# Designing a minibinder against CsrA

The target is the translational regulator CsrA from Bacillales.

Target sequence: MLILSRKKGQSIIINNNIEIVISSIDGDQVKVGINAPIEVNILRKEVYDAVQESNRQALRTSMNLEELKKWSNMEK

Starting binder, 86 residues: SLEELPEKTKKMYQMLRNLLLNYKETGLSINEFKEFVRDFARFGRRVLKKIRREGTPDQAHDFKMMLDLAVENEWELVEEIEKAEQ

Folding the sequences together gives this model.
Amino acid sequence: MLILSRKKGQSIIINNNIEIVISSIDGDQVKVGINAPIEVNILRKEVYDAVQESNRQALRTSMNLEELKKWSNMEK
Amino acid sequence: SLEELPEKTKKMYQMLRNLLLNYKETGLSINEFKEFVRDFARFGRRVLKKIRREGTPDQAHDFKMMLDLAVENEWELVEEIEKAEQ
């Protein structure tokens, strides 16, 4: 694991095209700004973990084609 | 309520993903599943619109990122199924 010390207003560059800026440090909260190309996915870890959990739960879900069709028809 | 909309989106995602993972057992064509993925994306965009009106910017951003990743995951499965059927 690489650990870098940064003060408020300082940045880290990743792969020449991603910039992480420390926008503020307020007690135990840090606000970060991220500049990156549009194809780079940026999300909170909790959001990423929620999708991974949903992927695991899909393996345990009972197949219900009729319920999916019902939801799908409501979107038309 | 606003909290229930992301949960309903997760349930729809889980159902769609389960059926895609068991594609051979469904009796449906891959083109029918493509329509289900489009319907899921449309539902998710509608939920996002409501979150933008009634929620915070952070809630809208997090939901959008979750939705975009989920939709991409389903298209990846569709592509894998199409390659396997070639």
């Amino acid at each position: 694991m690489l650990i870098l010390s940064r003060k408020k207003g300082q940045s880290i560059i990743i792969n020449n095209n991603i910039e992480i800026v420390i926008s503020s440090i307020d007690g135990d909260q840090v606000k970060v700004g991220i500049n990156a190309p549009i194809e780079v996915n940026i999300l909170r870890k909790e959001v990423y973990d929620a999708v991974q959990e949903s992927n695991r739960q899909a393996l345990r879900t009972s197949m219900n084609l009729e319920e999916l069709k019902k939801w799908s028809n409501m979107e038309k | 309520s606003l909290e229930e909309l992301p949960e309903k989106t997760k349930k729809m995602y889980q159902m769609l993903r389960n059926l895609l993972l068991n594609y051979k057992e469904t009796g449906l064509s891959i083109n029918e599943f493509k329509e289900f993925v489009r319907d899921f994306a449309r539902f998710g965009r509608r939920v996002l619109k409501k979150i933008r009106r009634e929620g915070t910017p952070d809630q809208a951003h997090d939901f959008k990122m979750m939705l975009d990743l989920a939709v991409e995951n389903e298209w990846e499965l569709v592509e894998e199924i199409e390659k396997a059927e070639q």

Every structure and binding effect described here comes from computation, and none has been measured.

## Where the binder's helices meet the target

What happens when the starting design, our initial reference, takes N18Y in helix 1 and E72S in helix 3?

Result: The pair is predicted to weaken binding and is dropped. Binder Asn18 hydrogen-bonds to the backbone of target Ala58 and Thr61, while binder Glu72 has no stable partner. The variant cannot be placed reliably on the target. A bulky tyrosine may fit poorly at position 18, but this step cannot separate the two mutations.

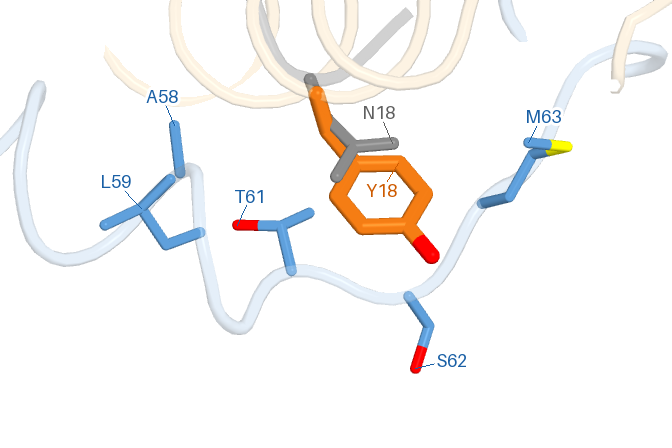
N18Y beside target residues Ala58 to Met63, with the old side chain gray, the new one orange and the target's residues blue. Each close-up shows one of several predicted models, with close polar atoms joined by dashes; the text follows the consensus of the predictions, so the two can differ.

What does Q14I do, replacing a polar side chain on helix 1 with a branched hydrocarbon?

Result: Predicted binding is much stronger, and this variant becomes the reference. Gln14 rests against target Ser54 and Ala58. Ile14 keeps both and adds target Gln57 and Thr61, while binder Asn18 settles against Ala58. Isoleucine probably covers this face of the target helix more fully, without burying a polar amide.

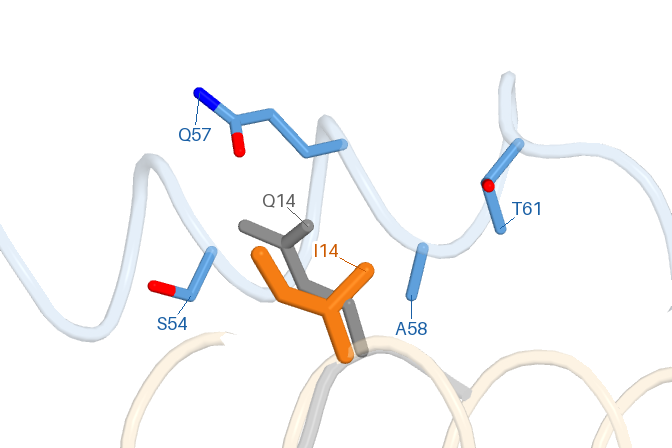
Q14I with target Ser54, Gln57, Ala58 and Thr61.

How does reversing a charge on helix 3, with D68K, affect the design?

Result: The modelled interface improves, and the mutation is carried forward. Asp68 has no lasting contact, whereas the longer Lys68 hydrogen-bonds to target Asn41. Binder Met65 also meets Asn41, and binder His61 bonds to the backbone of target Ile42. Lysine's reach seems to help seat helix 3 against this target loop.

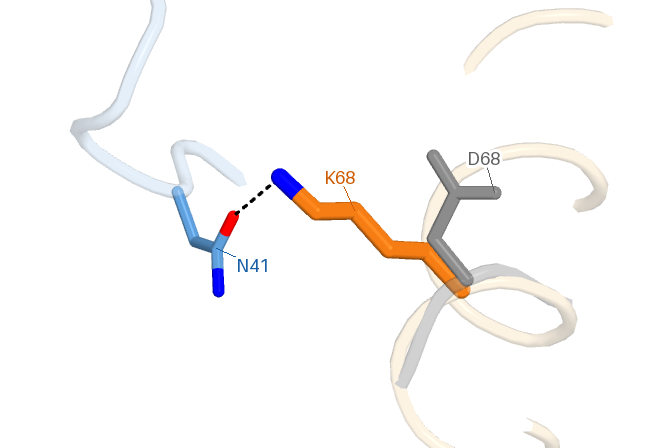
D68K with target Asn41.

Does adding a hydroxyl to a ring on helix 2, with F36Y, matter?

Result: Predicted binding is essentially unchanged, so Phe36 stays. Either ring lies against target Leu68, Lys69 and Ser72, and the hydroxyl gains no hydrogen bond to the target. Binder Leu28 loses touch with target Lys69 at no evident cost.

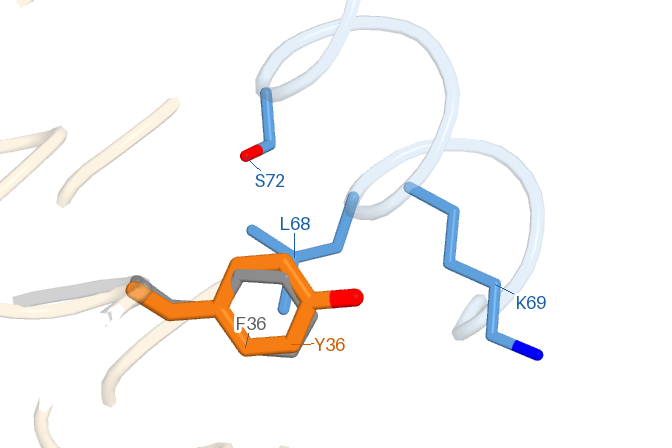
F36Y with target Leu68, Lys69 and Ser72.

What if helix 3 gains hydrophobic surface through L69F and E72L?

Result: The variant underperforms in silico and is set aside. Leu69 touches target Val51, and Phe69 adds target Leu43 and Tyr48. Leu72, like the glutamate before it, only grazes target Asn41. However, the loop contacts that arrived with D68K disappear, and binder Lys68 bonds to the backbone of target Ile38 instead. The pair may shift the helix, gaining packing at the expense of its fit to the loop.

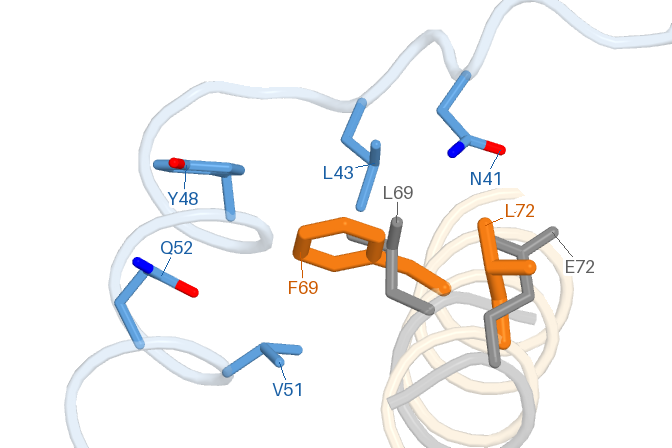
L69F and E72L with target Asn41, Leu43, Tyr48, Val51 and Gln52.

## Around target Trp71

How does a flexible chain compare with a ring in F36M?

Result: This is a predicted loss, and the reference stands. Met36 touches target Trp71 in place of the phenylalanine's partners, Leu68, Lys69 and Ser72. Binder Met15 and Leu16 also switch from target Leu68 to Trp71. The ring may be what keeps this hydrophobic cluster organized.

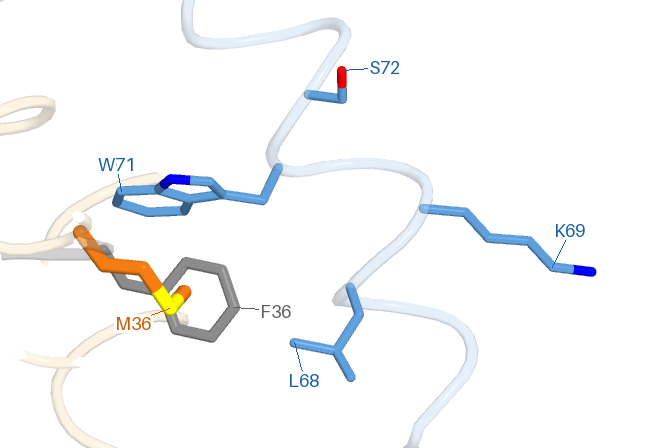
F36M with target Leu68, Lys69, Trp71 and Ser72.

What follows from M12Q, which puts an amide of similar size on helix 1?

Result: Predicted binding is far weaker, so Met12 is retained. The methionine lies against target Trp71, while the glutamine variant yields no dependable bound structure from which to read contacts. A reasonable inference is that the broad indole ring favors a nonpolar neighbor, since an amide pays a price for leaving water.

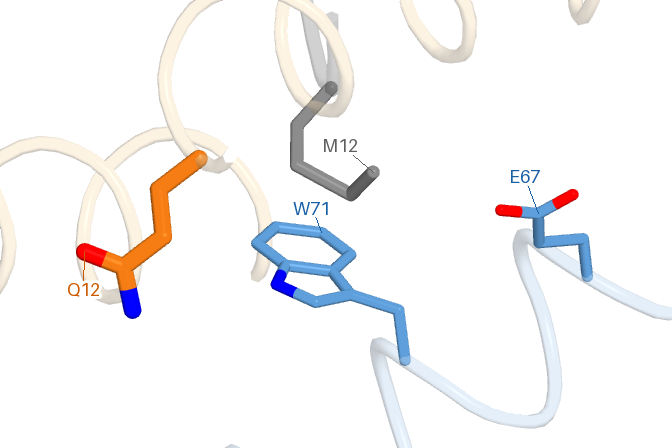
M12Q laid onto the reference's pose, with target Glu67 and Trp71.

## From target Ile42 to Met63

What do two tyrosines on helix 3, H61Y and A70Y, do together?

Result: They are predicted to strengthen binding, and both enter the reference. Tyr61 keeps the histidine's hydrogen bond to the backbone of target Ile42 and also presses against that residue. Where Ala70 has no regular partner, Tyr70 reaches target Val51 and Ser54 and hydrogen-bonds to the serine. Each tyrosine combines packing with a polar contact, and either or both could account for the gain.

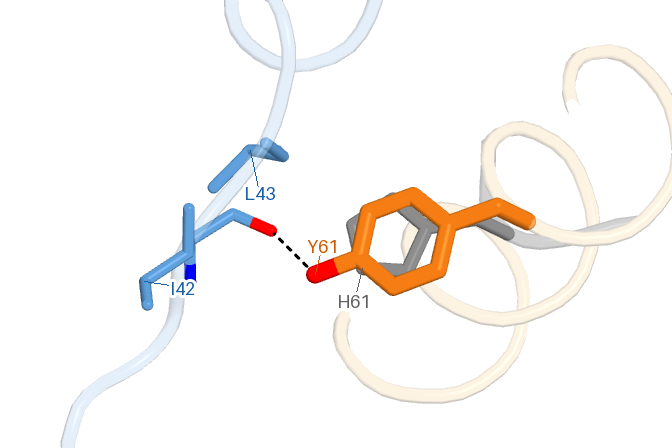
H61Y with target Ile42 and Leu43.

Does lengthening a helix 1 side chain with L21M change anything?

Result: The design performs about equally in silico, and Leu21 remains. Leucine only brushes target Ala58 and Leu59, while methionine makes fuller contact with both. The extra packing may be offset by the cost of ordering a more flexible chain.

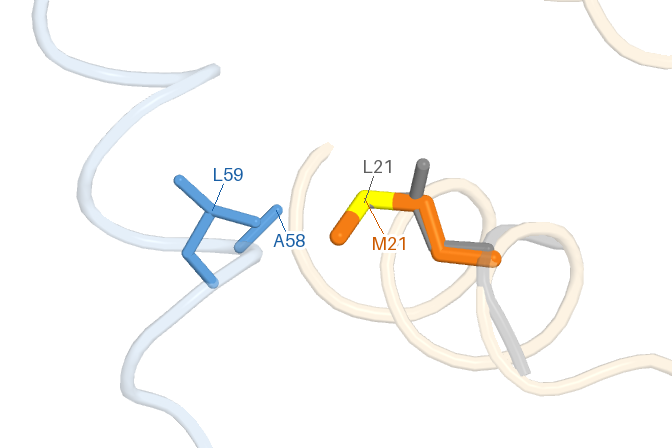
L21M with target Ala58 and Leu59.

What happens when N18A trims a helix 1 amide to a methyl group?

Result: Predicted binding holds level, and the reference keeps Asn18. Alanine gives up the hydrogen bonds to the backbone of target Ala58 and Thr61, along with packing against Ala58 and Met63, and touches only Thr61. Binder Leu21 gains contact with target Ala58. Those bonds may bring little net benefit, because the same groups can bond to water when the proteins are apart.

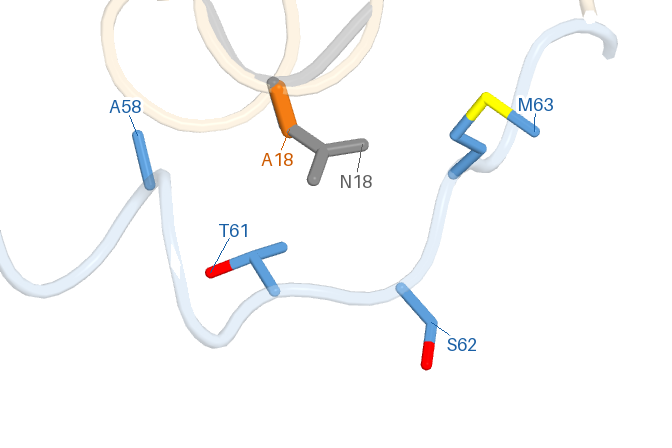
N18A with target Ala58, Thr61, Ser62 and Met63.

## The target's C-terminal helix

How does a branched aliphatic side chain fare on helix 2, in F36L?

Result: The modelled interface deteriorates, and the mutation is discarded. Leu36 keeps target Leu68 and picks up Trp71, but lacks the ring's contacts with Lys69 and Ser72. Binder Asp39 also loses its hydrogen bond to target Ser72. With tyrosine tolerated and both methionine and leucine falling short, the site appears to prefer a flat aromatic surface.

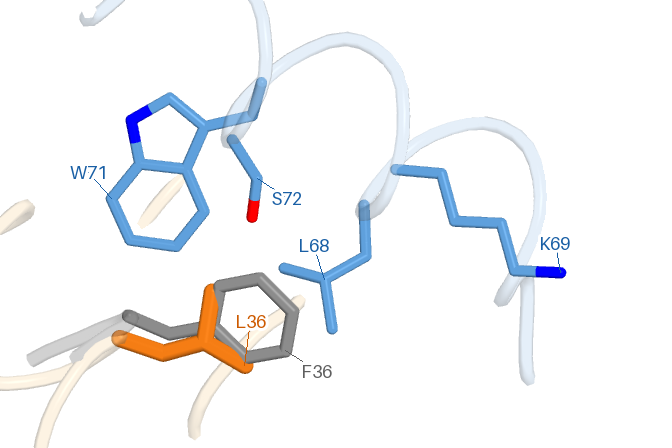
F36L with target Leu68, Lys69, Trp71 and Ser72.

And what does a ring do on helix 1, in M12F?

Result: There is no clear predicted gain or loss, so Met12 stays. Phe12 preserves the contact with target Trp71 and extends to Leu68 and Ser72, while binder Met15 trades target Leu68 for Trp71. Taken with M12Q, this suggests that nonpolar character matters more here than exact shape.

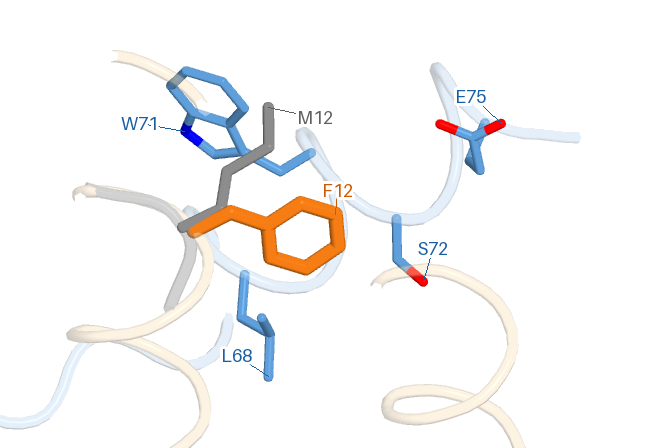
M12F with target Leu68, Trp71, Ser72 and Glu75.

## The target's long helix and flanking loops

What is the effect of shortening a helix 3 side chain with L69A?

Result: Predicted binding is much the same, and the reference is unchanged. Alanine still touches target Val51, as leucine does. The rest of the leucine side chain apparently contributes little in this design, where binder Met66 and Tyr70 also cover that valine.

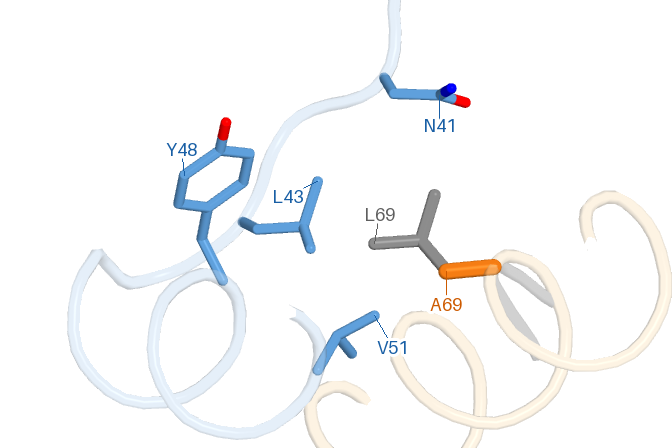
L69A with target Asn41, Leu43, Tyr48 and Val51.

What comes of combining N18I on helix 1 with Y61K on helix 3?

Result: The predicted loss is large, and neither mutation is kept. Ile18 retains the asparagine's packing and adds target Leu68, but its side chain cannot bond to the target backbone. Lys61 loses the tyrosine's hold on target Ile42 and finds no stable replacement. Elsewhere, binder Asp39 comes near the like charge of target Glu75. Since N18A sheds the same bonds harmlessly, suspicion falls on the missing tyrosine or on isoleucine's branched bulk, though neither is tested alone.

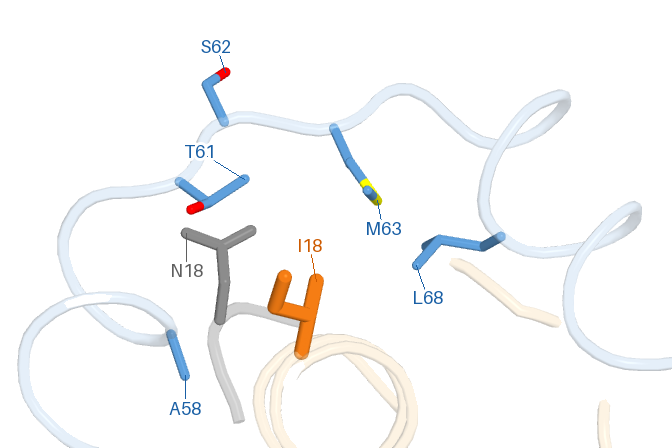
N18I with target Ala58, Thr61, Ser62, Met63 and Leu68.

How does helix 1 respond to the larger, more polar side chain of L19Y?

Result: The mutation is predicted to weaken binding, so Leu19 stays. Leucine sits among target Met63, Leu65 and Leu68. Tyrosine keeps these, adds target Asn64 and hydrogen-bonds to the backbone of Asn64 and Leu65. Yet binder Asn18 and Glu25 lose target Met63, and binder Leu28 loses target Lys69. The ring may make its own contacts by displacing those of its neighbors.

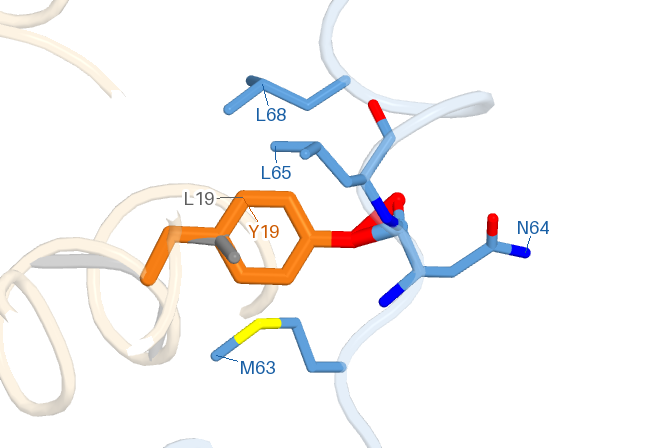
L19Y with target Met63, Asn64, Leu65 and Leu68.

What about exchanging an acid for an imidazole on helix 3, with E72H?

Result: The variant roughly matches the reference in silico and is not adopted. Glu72 hardly reaches target Asn41, and His72 has no consistent partner, so the position looks peripheral. Binder Leu16 slips away from target Leu68 without a noticeable penalty.

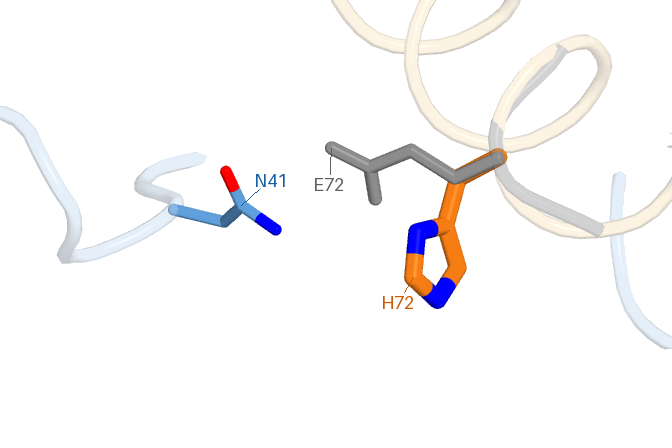
E72H with target Asn41.

Does a new negative charge on helix 2, from N31D, make a difference?

Result: Predicted binding scarcely moves, and Asn31 is retained. Neither side chain engages the target steadily, so the charge probably sits too far away to matter.

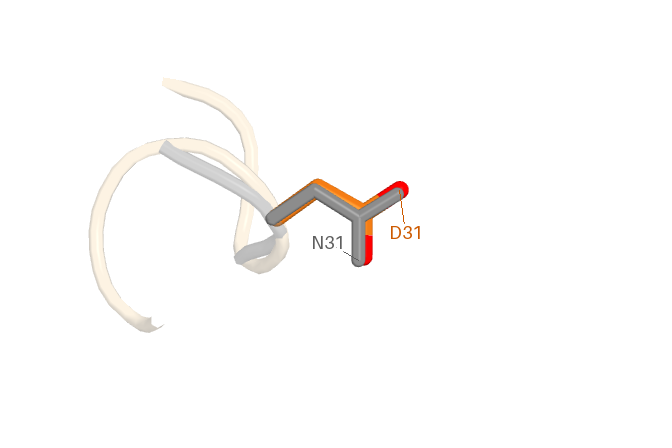
N31D, with no target residue near enough to draw.

What does one extra methylene do on helix 3, in N73Q?

Result: The predicted effect is neutral, and Asn73 remains. The asparagine only skims target Val51 and Asn55, while glutamine reaches far enough to hydrogen-bond to Asn55. The contacts alone do not explain why this bond brings no gain.

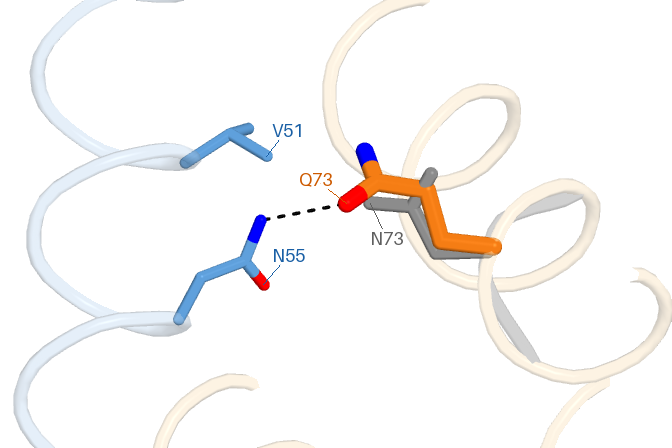
N73Q with target Val51 and Asn55.

## The interface as a whole

The best design overall carries Q14I, H61Y, D68K and A70Y. It far outperforms the starting design in silico, and its interface is modelled with confidence.

Final sequence: SLEELPEKTKKMYIMLRNLLLNYKETGLSINEFKEFVRDFARFGRRVLKKIRREGTPDQAYDFKMMLKLYVENEWELVEEIEKAEQ

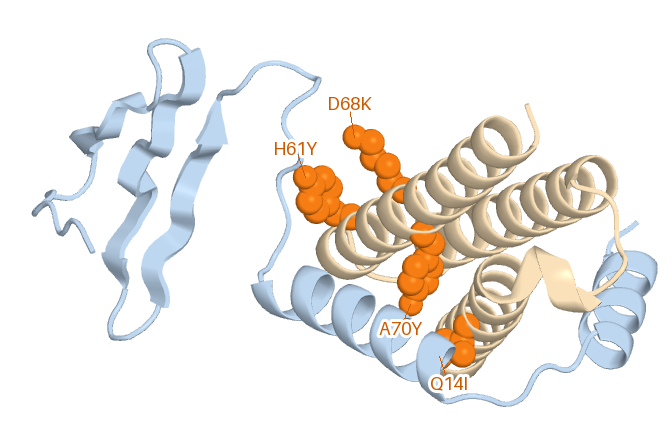
The final complex, with the target pale blue, the binder pale orange and the side chains that differ from the start as orange spheres.

On binder helix 1, the predictions favor hydrophobic side chains that fit their sites. These are isoleucine at 14 against target Ser54 to Thr61, methionine or phenylalanine at 12 against target Trp71, and leucine at 19 among target Met63, Leu65 and Leu68. On helix 2, they favor an aromatic ring at 36, spanning target Leu68, Lys69 and Ser72.

On helix 3, they favor side chains with reach and hydrogen-bonding ability: lysine at 68 for target Asn41, and the tyrosines at 61 and 70, introduced together, for target Ile42, Val51 and Ser54. The model also has salt bridges from binder Asp58 and Asp62 to target Arg44, and from binder Arg46 to target Glu75, though no step tests them. Binder positions 21, 31, 72 and 73 tolerate the single mutations tried, and 18 and 69 each accept alanine.

The predictions argue against glutamine at binder position 12, methionine or leucine at 36, and tyrosine at 19. Larger residues at 18 or 69 and lysine at 61 are also suspect, although they appear only in paired mutations. Added contacts alone do not ensure stronger predicted binding, particularly when neighboring residues lose theirs.